The surface covered by this 92-residue minibinder is a patchwork of helices and loops, where aromatic and aliphatic side chains lie beside polar groups. It belongs to a lysozyme-like protein from Thoracicalcarea, shown here as what may be one domain of a longer chain. All the structures and binding outcomes that follow come from computation, and none has been measured.

Target sequence: MLKMLLPLMTVLLLWQRAASMEELCRECLCANSGGRIGDVASCVMPVSTDCLDGVYCGPYGMTIQYWMDAGQPGDNFFDCMGDWSCANKTLDNYVNKYCQTMFVGHSAPCSCEEQVRLHHCGPYSIHAAFCNTFYDNYFEPCIRSA

Starting binder sequence: MSEREQLVIALRSLARVARRRPGKRFRLHKFWASVAWAIHLAIEADDLSPEARERAQRILEYVYDNADRLEENEDAAYTFYEQLRELADELE

The predicted pose of the binder on its target:
């Protein structure tokens, strides 16, 4: 029994990373952002200056105003959107900023669904019908298939 | 850069997307979500004239009243590009 608990505890500890968006949630958001729709295999780093509709850049389809609202991590927007660490910091900063009672109805922590809705739909529209459509039809299937 | 300057950049970017049409399906959802976000920030900035505030509120009403059908009408965005640009001009 004790020997079986050590391997299981090690796997659980590897999955409990620092406080940020969970890895599967992040991978599925990436896979369904920036013009992509799919499972986790669709999560790739696009060319940082090849932005969807000229405005949605990087792996999470972020705008320059999103990046600014997240505290402008890194040196500049396009370099940040081409770097996993910087794009992830931008995502975490943005969703953490709006993970509060006024927007989601409770204080942190926010669920994967709440974080995804904040990211895709903005803090004022997490319950709008188009946000339900994104979550239910594009994002959630990725989570189920993983 | 100030929050006001960030908002002006946001509104000008969205106006350009609206003029070129934002694309289909969830791209339309992302565009209109971005518009709703930017308009909420503009109203909260309390720098709009009464006429501009009323126009901004009508844009929000459109987004929410049509939220279940937004992916069906990519041409609707085009009809708002001047209004988005005018809001940016007023805040600049």
């Amino acid at each position: 029994m004790l020997k079986m608990l050590l391997p299981l505890m090690t796997v659980l500890l590897l999955w409990q990373r620092a406080a940020s968006m969970e890895e599967l949630c992040r991978e599925c958001l990436c896979a369904n952002s920036g013009g992509r729709i799919g499972d986790v295999a669709s999560c790739v780093m696009p060319v940082s200056t090849d932005c969807l509709d000229g405005v949605y850049c990087g792996p999470y389809g972020m705008t320059i105003q999103y990046w600014m609202d997240a505290g402008q991590p890194g040196d500049n927007f396009f370099d940040c959107m081409g770097d996993w660490s910087c794009a992830n910091k931008t995502l975490d900063n943005y969703v953490n900023k709006y993970c509060q009672t006024m927007f989601v109805g409770h204080s942190a922590p926010c669920s994967c669904e709440e974080q995804v809705r904040l990211h895709h739909c903005g803090p004022y529209s997490i319950h709008a019908a188009f946000c339900n459509t994104f979550y239910d039809n594009y994002f959630e299937p990725c989570i189920r298939s993983a | 850069m100030s929050e006001r300057e960030q908002l002006v950049i946001a509104l000008r970017s969205l106006a350009r997307v609206a003029r070129r049409r934002p694309g289909k399906r969830f791209r339309l959802h992302k565009f209109w979500a971005s518009v709703a976000w930017a308009i909420h920030l503009a109203i909260e900035a309390d720098d709009l004239s009464p006429e501009a505030r009323e126009r901004a509120q009508r844009i929000l009403e459109y987004v929410y009243d049509n939220a279940d059908r937004l992916e069906e009408n990519e041409d609707a965005a085009y009809t708002f590009y001047e209004q988005l640009r005018e809001l940016a001009d007023e805040l600049e």

In the starting model, the binder's first helix meets target Val55, Gln65 and Met68. Its second helix sets Phe26 against target Ile37 and Tyr138, Lys30 against target Tyr56 and His120, and Trp37 against target Gln65, Asp69, Pro123 and Tyr124. Its third helix covers target Phe130. Each variant is made from the running best, initially this design, and compared with it.

## Variant 1: A10P, L14S, F26Y

Together, A10P, L14S and F26Y give a large predicted loss. Binder Ala10 originally rests on target Gln65, Leu14 grazes target Tyr56, and Phe26 meets target Gly35, Ile37 and Tyr138. The variant cannot be placed reliably, so its contacts are unknown. Proline may disrupt the first helix, but its effect is not isolated.

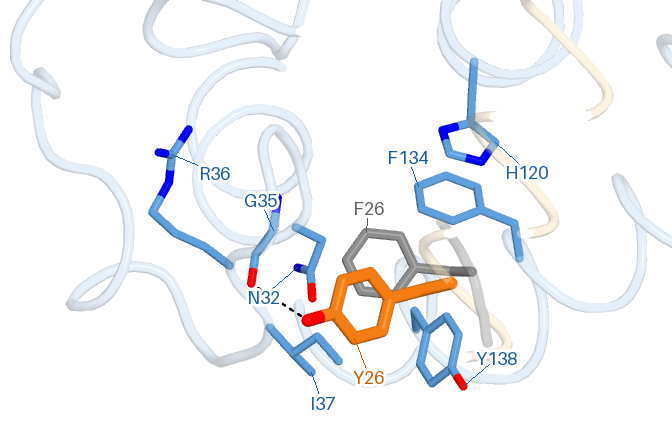
F26Y, with the old side chain in gray, the new one in orange and target residues, including Ile37, His120 and Tyr138, in blue. Dashes in these pictures mark polar contacts in a single prediction; the text goes by what most predictions agree on, which may be fewer bonds.

## Variant 2: S13M, L14N, E44V

The combination of S13M, L14N and E44V is strongly disfavored by the calculation, which finds no dependable binding arrangement. Binder Ser13 and Leu14 only brush target Val55 and Tyr56, respectively, while Glu44 hydrogen-bonds to target Tyr124. A valine side chain cannot make that bond, and a polar asparagine at position 14 might also weaken the binder's own packing.

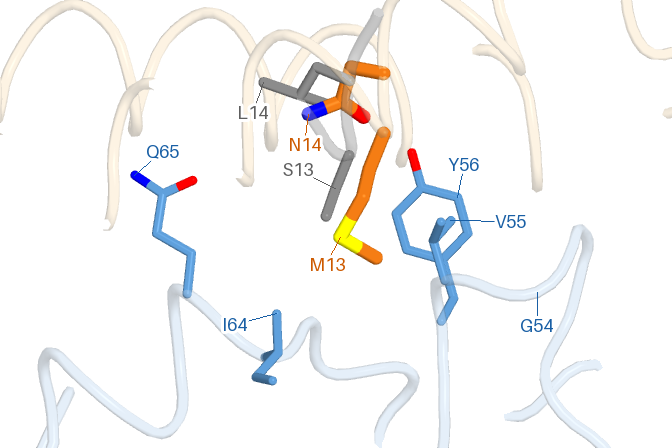
S13M and L14N near target Val55, Tyr56 and Gln65.

## Variant 3: F26W, A67I, D68F

F26W, A67I and D68F lead to a large predicted loss and an uncertain pose. All three enlarge a binder side chain: Phe26 beside target Ile37, Ala67 against target Ala129 and Phe130, and Asp68 at the edge of target Ala129. Crowding is plausible, though it cannot be assigned to one site.

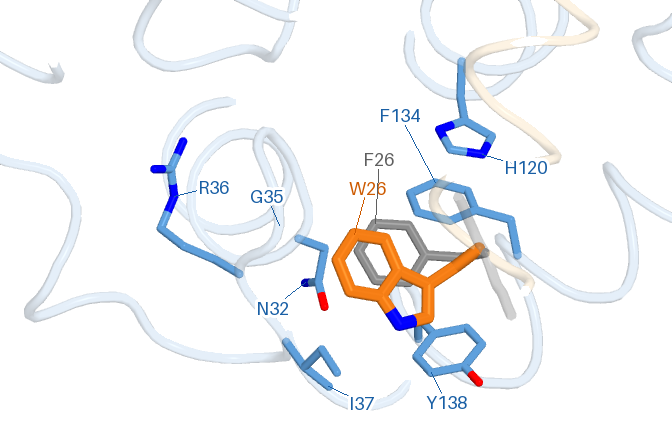
F26W among target Ile37, His120, Phe134 and Tyr138.

## Variant 4: A10R, V17A, V63A

With A10R, V17A and V63A, the predicted loss is large, and no trustworthy complex emerges. Binder Val17 and Val63 normally touch target Val55 and Phe130, respectively, so alanines would offer less hydrophobic surface. Arginine also brings a long, charged chain to the spot where Ala10 meets target Gln65.

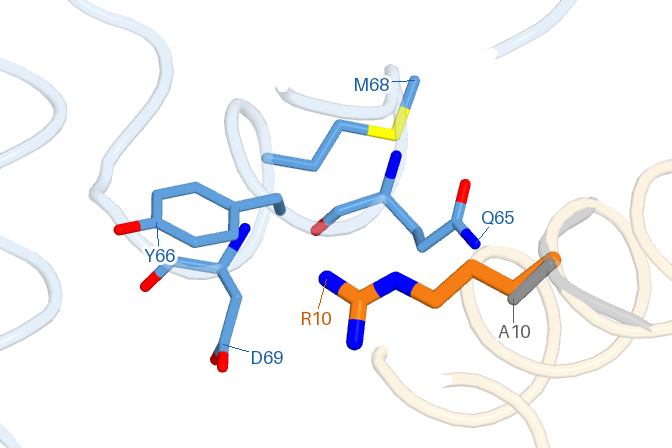
A10R near target Gln65, Met68 and Asp69, with the variant laid onto the earlier design's pose.

## Variant 5: A36T

The single substitution A36T is strongly disfavored by the calculation. Binder Ala36 makes only glancing contact with target Ser125, yet the variant has no reliable pose. Threonine's branched side chain may fit poorly in this helix, but that faint contact does not explain so large an effect.

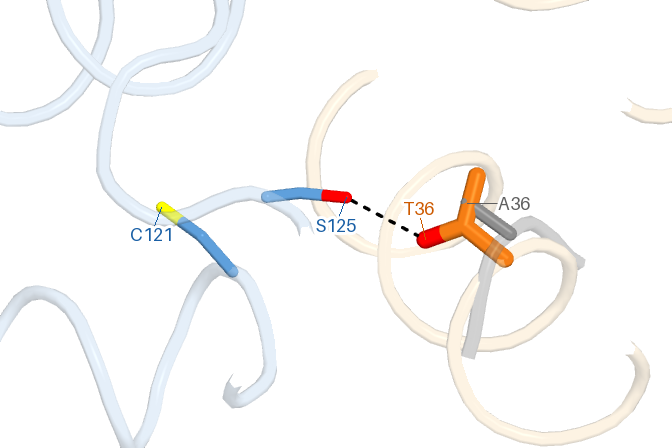
A36T beside target Cys121 and Ser125.

## Variant 6: V17L, H29L, K30H

Combining V17L, H29L and K30H brings a large predicted loss and leaves the binder's placement unresolved. Beforehand, binder Val17 touches target Val55, His29 lies against target Phe130 and Thr133, and Lys30 hydrogen-bonds to the backbone of target His119 and His120. A shorter histidine may not reach those backbone groups, although either leucine could also contribute.

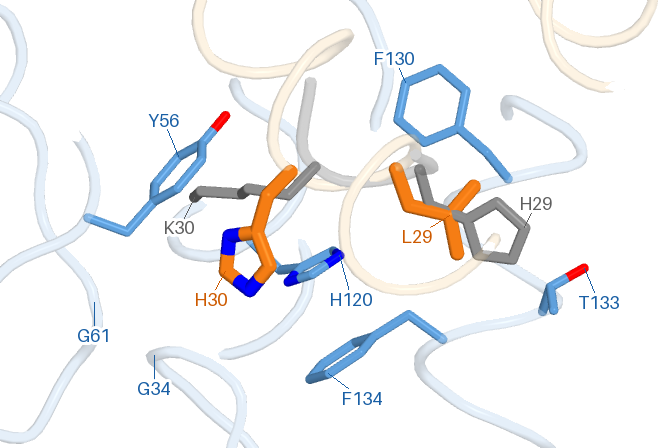
K30H and H29L near target Tyr56, His120, Phe130 and Thr133.

## Variant 7: A36S

A36S produces a large predicted loss, with no credible pose to inspect. Serine is unbranched, so branching alone cannot account for both results at binder position 36, next to target Ser125. Serine and threonine each add a hydroxyl and favor helices less than alanine does, and either property may matter.

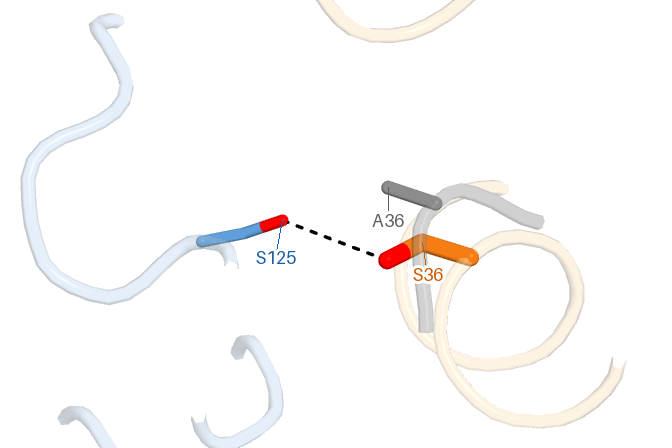
A36S beside target Ser125.

## Variant 8: W37T

W37T yields a large predicted gain and is carried into the running best. Binder Trp37 spans target Gln65, Asp69, Pro123 and Tyr124, whereas threonine keeps only Gln65. The binder shifts, so that its Glu3 and Gln6 hydrogen-bond to target Gln72 and its Arg27 forms a salt bridge with target Asp53.

In exchange, binder Lys30 loses its bond to the target His120 backbone, Glu44 loses its bond to target Tyr124, and Ala33 leaves target Phe130. The bulky indole may have been preventing a better overall fit, despite its own extensive contacts.

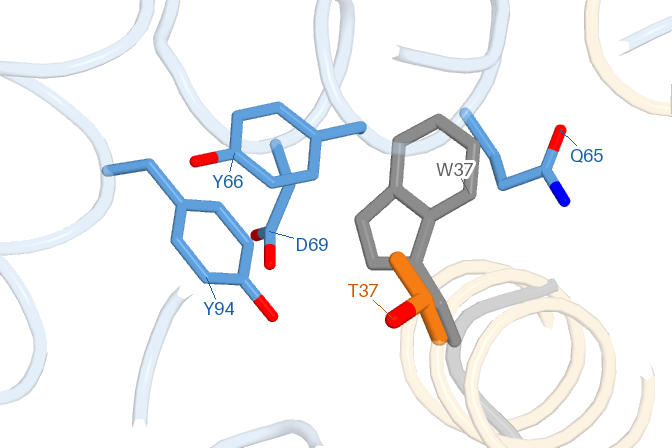
W37T near target Gln65, Tyr66 and Asp69, with the old binder laid onto the new pose.

## Variant 9: H29F

For H29F, the calculation predicts a large loss. Binder His29 now hydrogen-bonds to target His120 and touches target Phe130. Phenylalanine reaches target Phe130, Thr133 and Tyr138 but cannot supply the bond. Binder Glu3 also loses its bond to target Gln72, and Ser34 and Ala38 lose contacts with target Gln65. Nonpolar packing appears to be a poor replacement for the polar link.

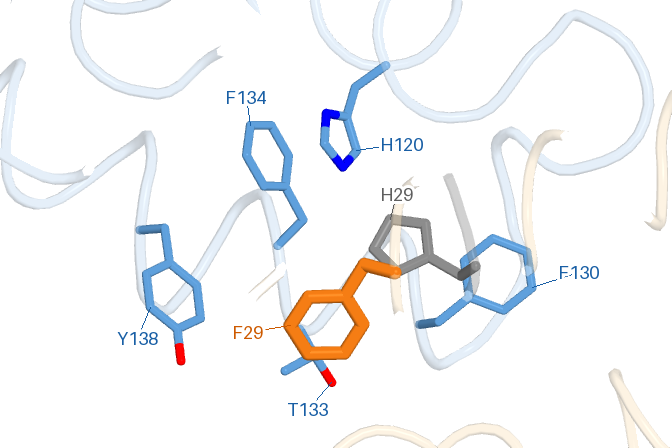
H29F among target His120, Phe130, Thr133 and Tyr138.

## Variant 10: R27Q, F31L, A38V

As a group, R27Q, F31L and A38V are heavily disfavored. Neutral Gln27 gives up the binder's salt bridge to target Asp53, position 31 loses its backbone hydrogen bond to target Tyr56, and Val38 does not keep alanine's contact with target Gln65. The pose moves, gaining a bond from binder Tyr64 to target Ser125 but losing those to target Gln72. No one substitution can be blamed.

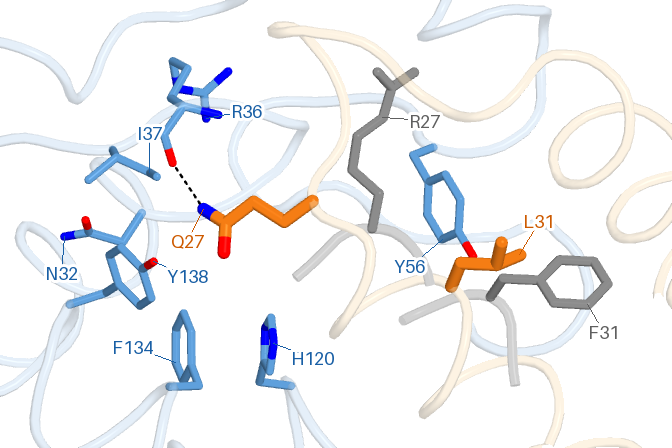
R27Q and F31L with target Arg36, Ile37, Tyr56 and His120.

## Variant 11: A10M

A10M causes a large predicted loss. Methionine retains alanine's contact with target Gln65 and adds target Thr63, but the binder moves. Its Phe26 picks up target Ser33, Gly34 and Gly35, while the hydrogen bonds to target Gln72 and His120 disappear. The longer side chain seems to be accommodated at the expense of the wider interface.

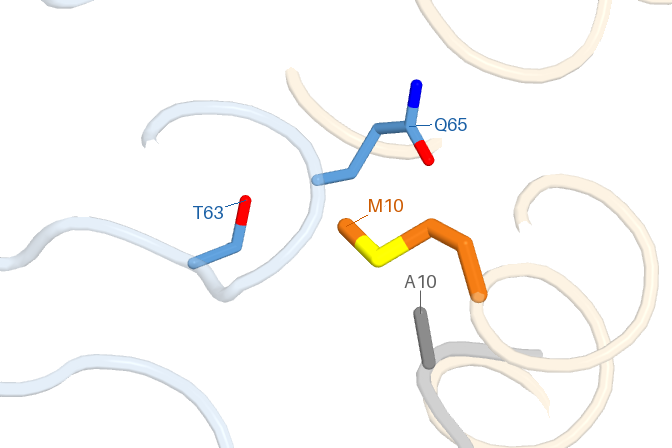
A10M beside target Thr63 and Gln65.

## Variant 12: A10N

A10N is strongly disfavored by the calculation. Asparagine could in principle hydrogen-bond to target Gln65, which binder Ala10 touches, but no convincing complex forms in the model. Taken with the methionine, proline and arginine variants, this suggests that position 10 suits a small, helix-forming residue.

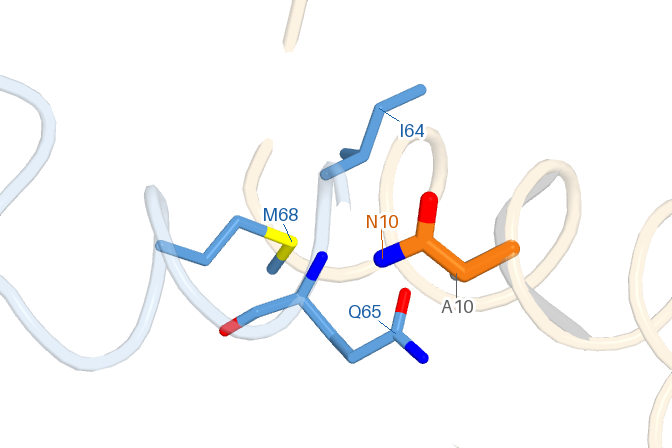
A10N near target Ile64, Gln65 and Met68, with the variant laid onto the earlier design's pose.

## Variant 13: H29S

H29S gives a predicted gain and joins W37T in the running best. Like histidine, serine hydrogen-bonds to target His120 and touches target Phe130. Binder Arg25 gains a bond to target Tyr138 and Phe26 reaches target Gly35, although Arg27 loses its salt bridge. Keeping the polar link with less bulk may let the neighbors settle closer, something neither phenylalanine nor leucine offers.

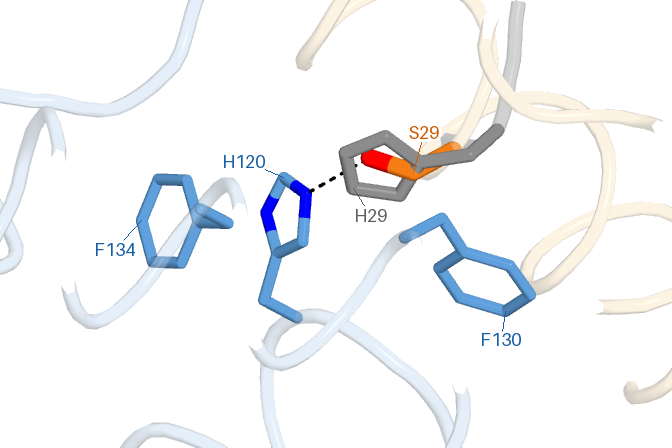
H29S beside target His120, Phe130 and Phe134.

## Variant 14: L14I, R25K, F26Y

L14I, R25K and F26Y add up to a large predicted loss, with the pose left in doubt. In the running best, binder Leu14 skims target Gln65, Arg25 bonds to target Tyr138, and Phe26 nestles among target Gly35, Ile37, His120 and Phe134. A tyrosine hydroxyl may be hard to accommodate there, but position 26 has only changed alongside other residues.

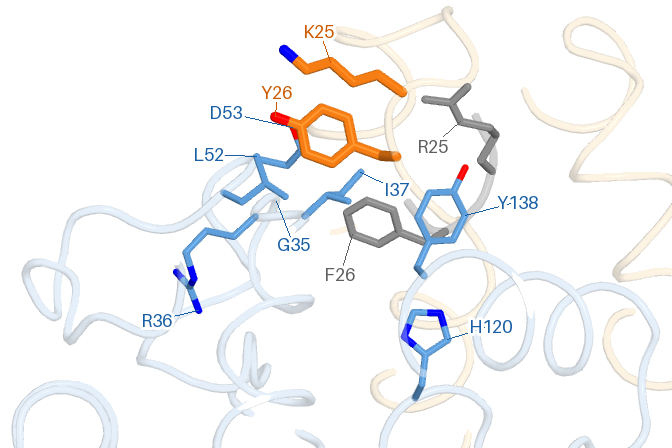
F26Y and R25K near target Ile37, His120 and Tyr138, with the variant laid onto the earlier design's pose.

## Variant 15: E44Q

E44Q is disfavored by the calculation. Neither glutamate nor glutamine at binder position 44 holds a persistent contact with the target. Elsewhere, binder Arg25, Phe26 and Arg27 lose contacts with target Tyr138, Gly35 and Leu52, respectively. The substitution removes a negative charge, but local contacts do not explain these distant changes.

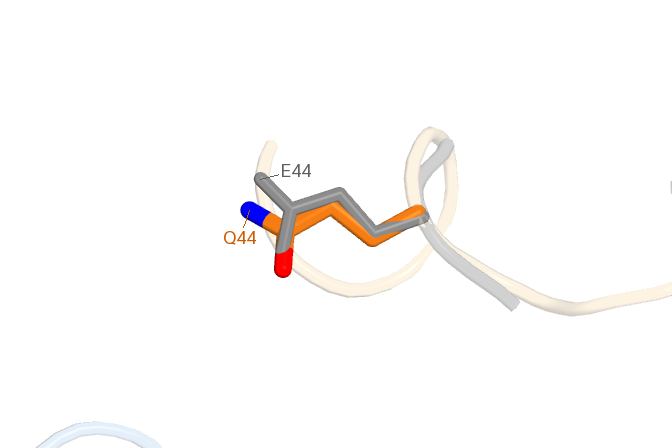
E44Q, with no target residue close enough to be drawn.

## Variant 16: R27K, K30Y, E71N

R27K, K30Y and E71N are together favored by the calculation, and all three enter the running best. Binder Tyr30 lies against target Tyr56, His119 and His120, and hydrogen-bonds to the target backbone at Gly61, where lysine used His119. Binder Lys27 only grazes target Leu52 and Asp53, Asn71 keeps glutamate's contact with target Phe130, and Phe31 loses its backbone bond to target Tyr56.

Tyrosine's combination of ring and hydroxyl plausibly suits this aromatic patch, and it reaches farther than the histidine of variant 6. The gain nevertheless belongs to the three substitutions jointly.

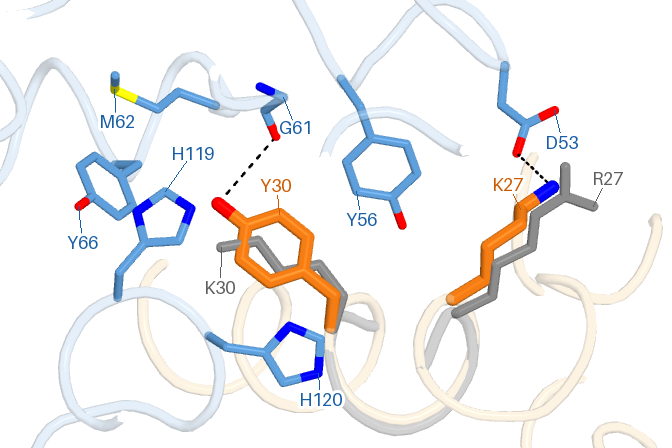
K30Y and R27K near target Asp53, Tyr56, Gly61 and His120.

## Variant 17: E3R, V17L, K27R

E3R, V17L and K27R result in a large predicted loss. Binder Leu17 extends from target Val55 to Leu52 and Tyr56, and Arg27 meets target Gly35 and Leu52. Arg3, however, abandons glutamate's contact with target Met68 and its bond to target Gln72. That loss may outweigh the added packing, or the larger leucine may itself fit poorly.

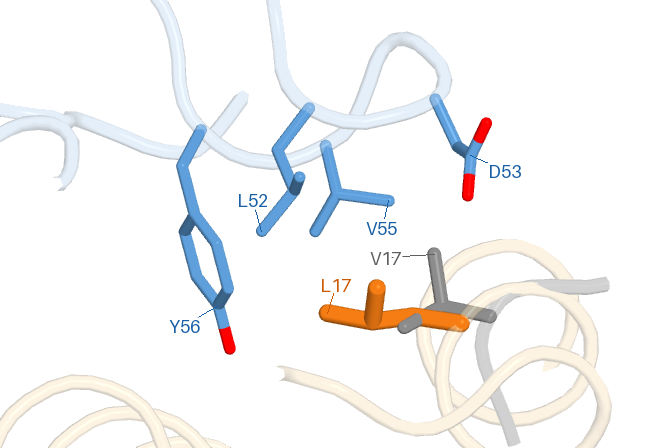
V17L beside target Leu52, Val55 and Tyr56.

## Variant 18: E3F, L7F, F31M

The set E3F, L7F and F31M is strongly disfavored, and its position on the target is uncertain. Binder Leu7 and Phe31 have only marginal contact with target Met68 and Tyr56, respectively, so replacing them may mainly disturb the binder's own packing. Phenylalanine at position 3 also cannot reproduce glutamate's hydrogen bond to target Gln72.

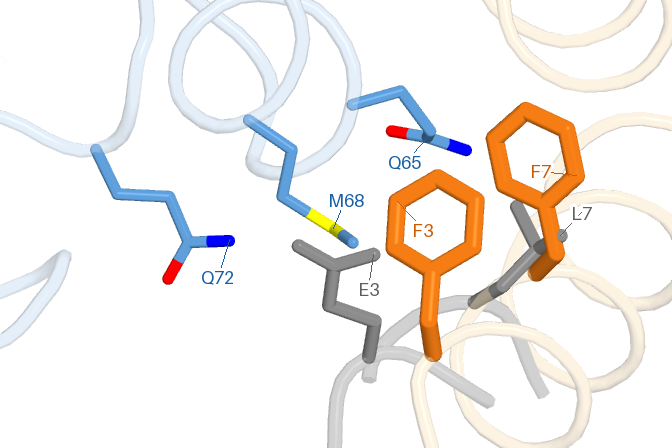
E3F and L7F near target Gln65, Met68 and Gln72.

## The resulting design

The best design overall is variant 16, which carries R27K, H29S, K30Y, W37T and E71N. It shows a large predicted gain over the start, and its interface is modelled with confidence.

Final binder sequence: MSEREQLVIALRSLARVARRRPGKRFKLSYFWASVATAIHLAIEADDLSPEARERAQRILEYVYDNADRLNENEDAAYTFYEQLRELADELE

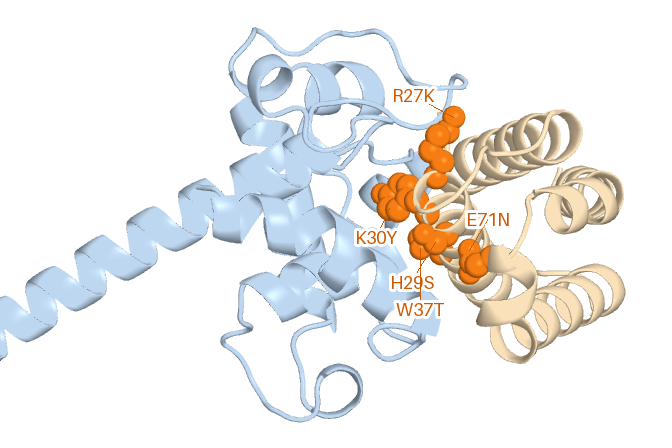
The whole final complex, with the target in pale blue, the binder in pale orange and the side chains that differ from the start as orange spheres.

## What the predictions favor

The binder's second helix carries the center of the interface. The clearest preferences, each isolated by a single substitution, are for compact polar residues: threonine over tryptophan at position 37, facing target Gln65 and Asp69, and serine at position 29, hydrogen-bonded to target His120. The favored design also has Phe26 against target Ile37, Phe134 and Tyr138, and Tyr30 against target Tyr56 and His120, although the evidence for these rings comes from combined substitutions.

On the first helix, the predictions favor alanine at position 10, against target Gln65, and less certainly Glu3, bonded to target Gln72, and Val17, beside target Val55. Binder Arg25 adds a bond to target Tyr138, while the third helix covers target Tyr124 with Tyr64 and target Phe130 with Ala67 and Asn71.

The changes to avoid are a larger residue at binder position 10, a nonpolar ring at 29, glutamine in place of Glu44 and, at least in the starting design, serine or threonine at 36. In these models, the target favors a binder with small side chains where the helices approach it closely and with its hydrogen bonds preserved, even where a bulkier residue would touch more surface.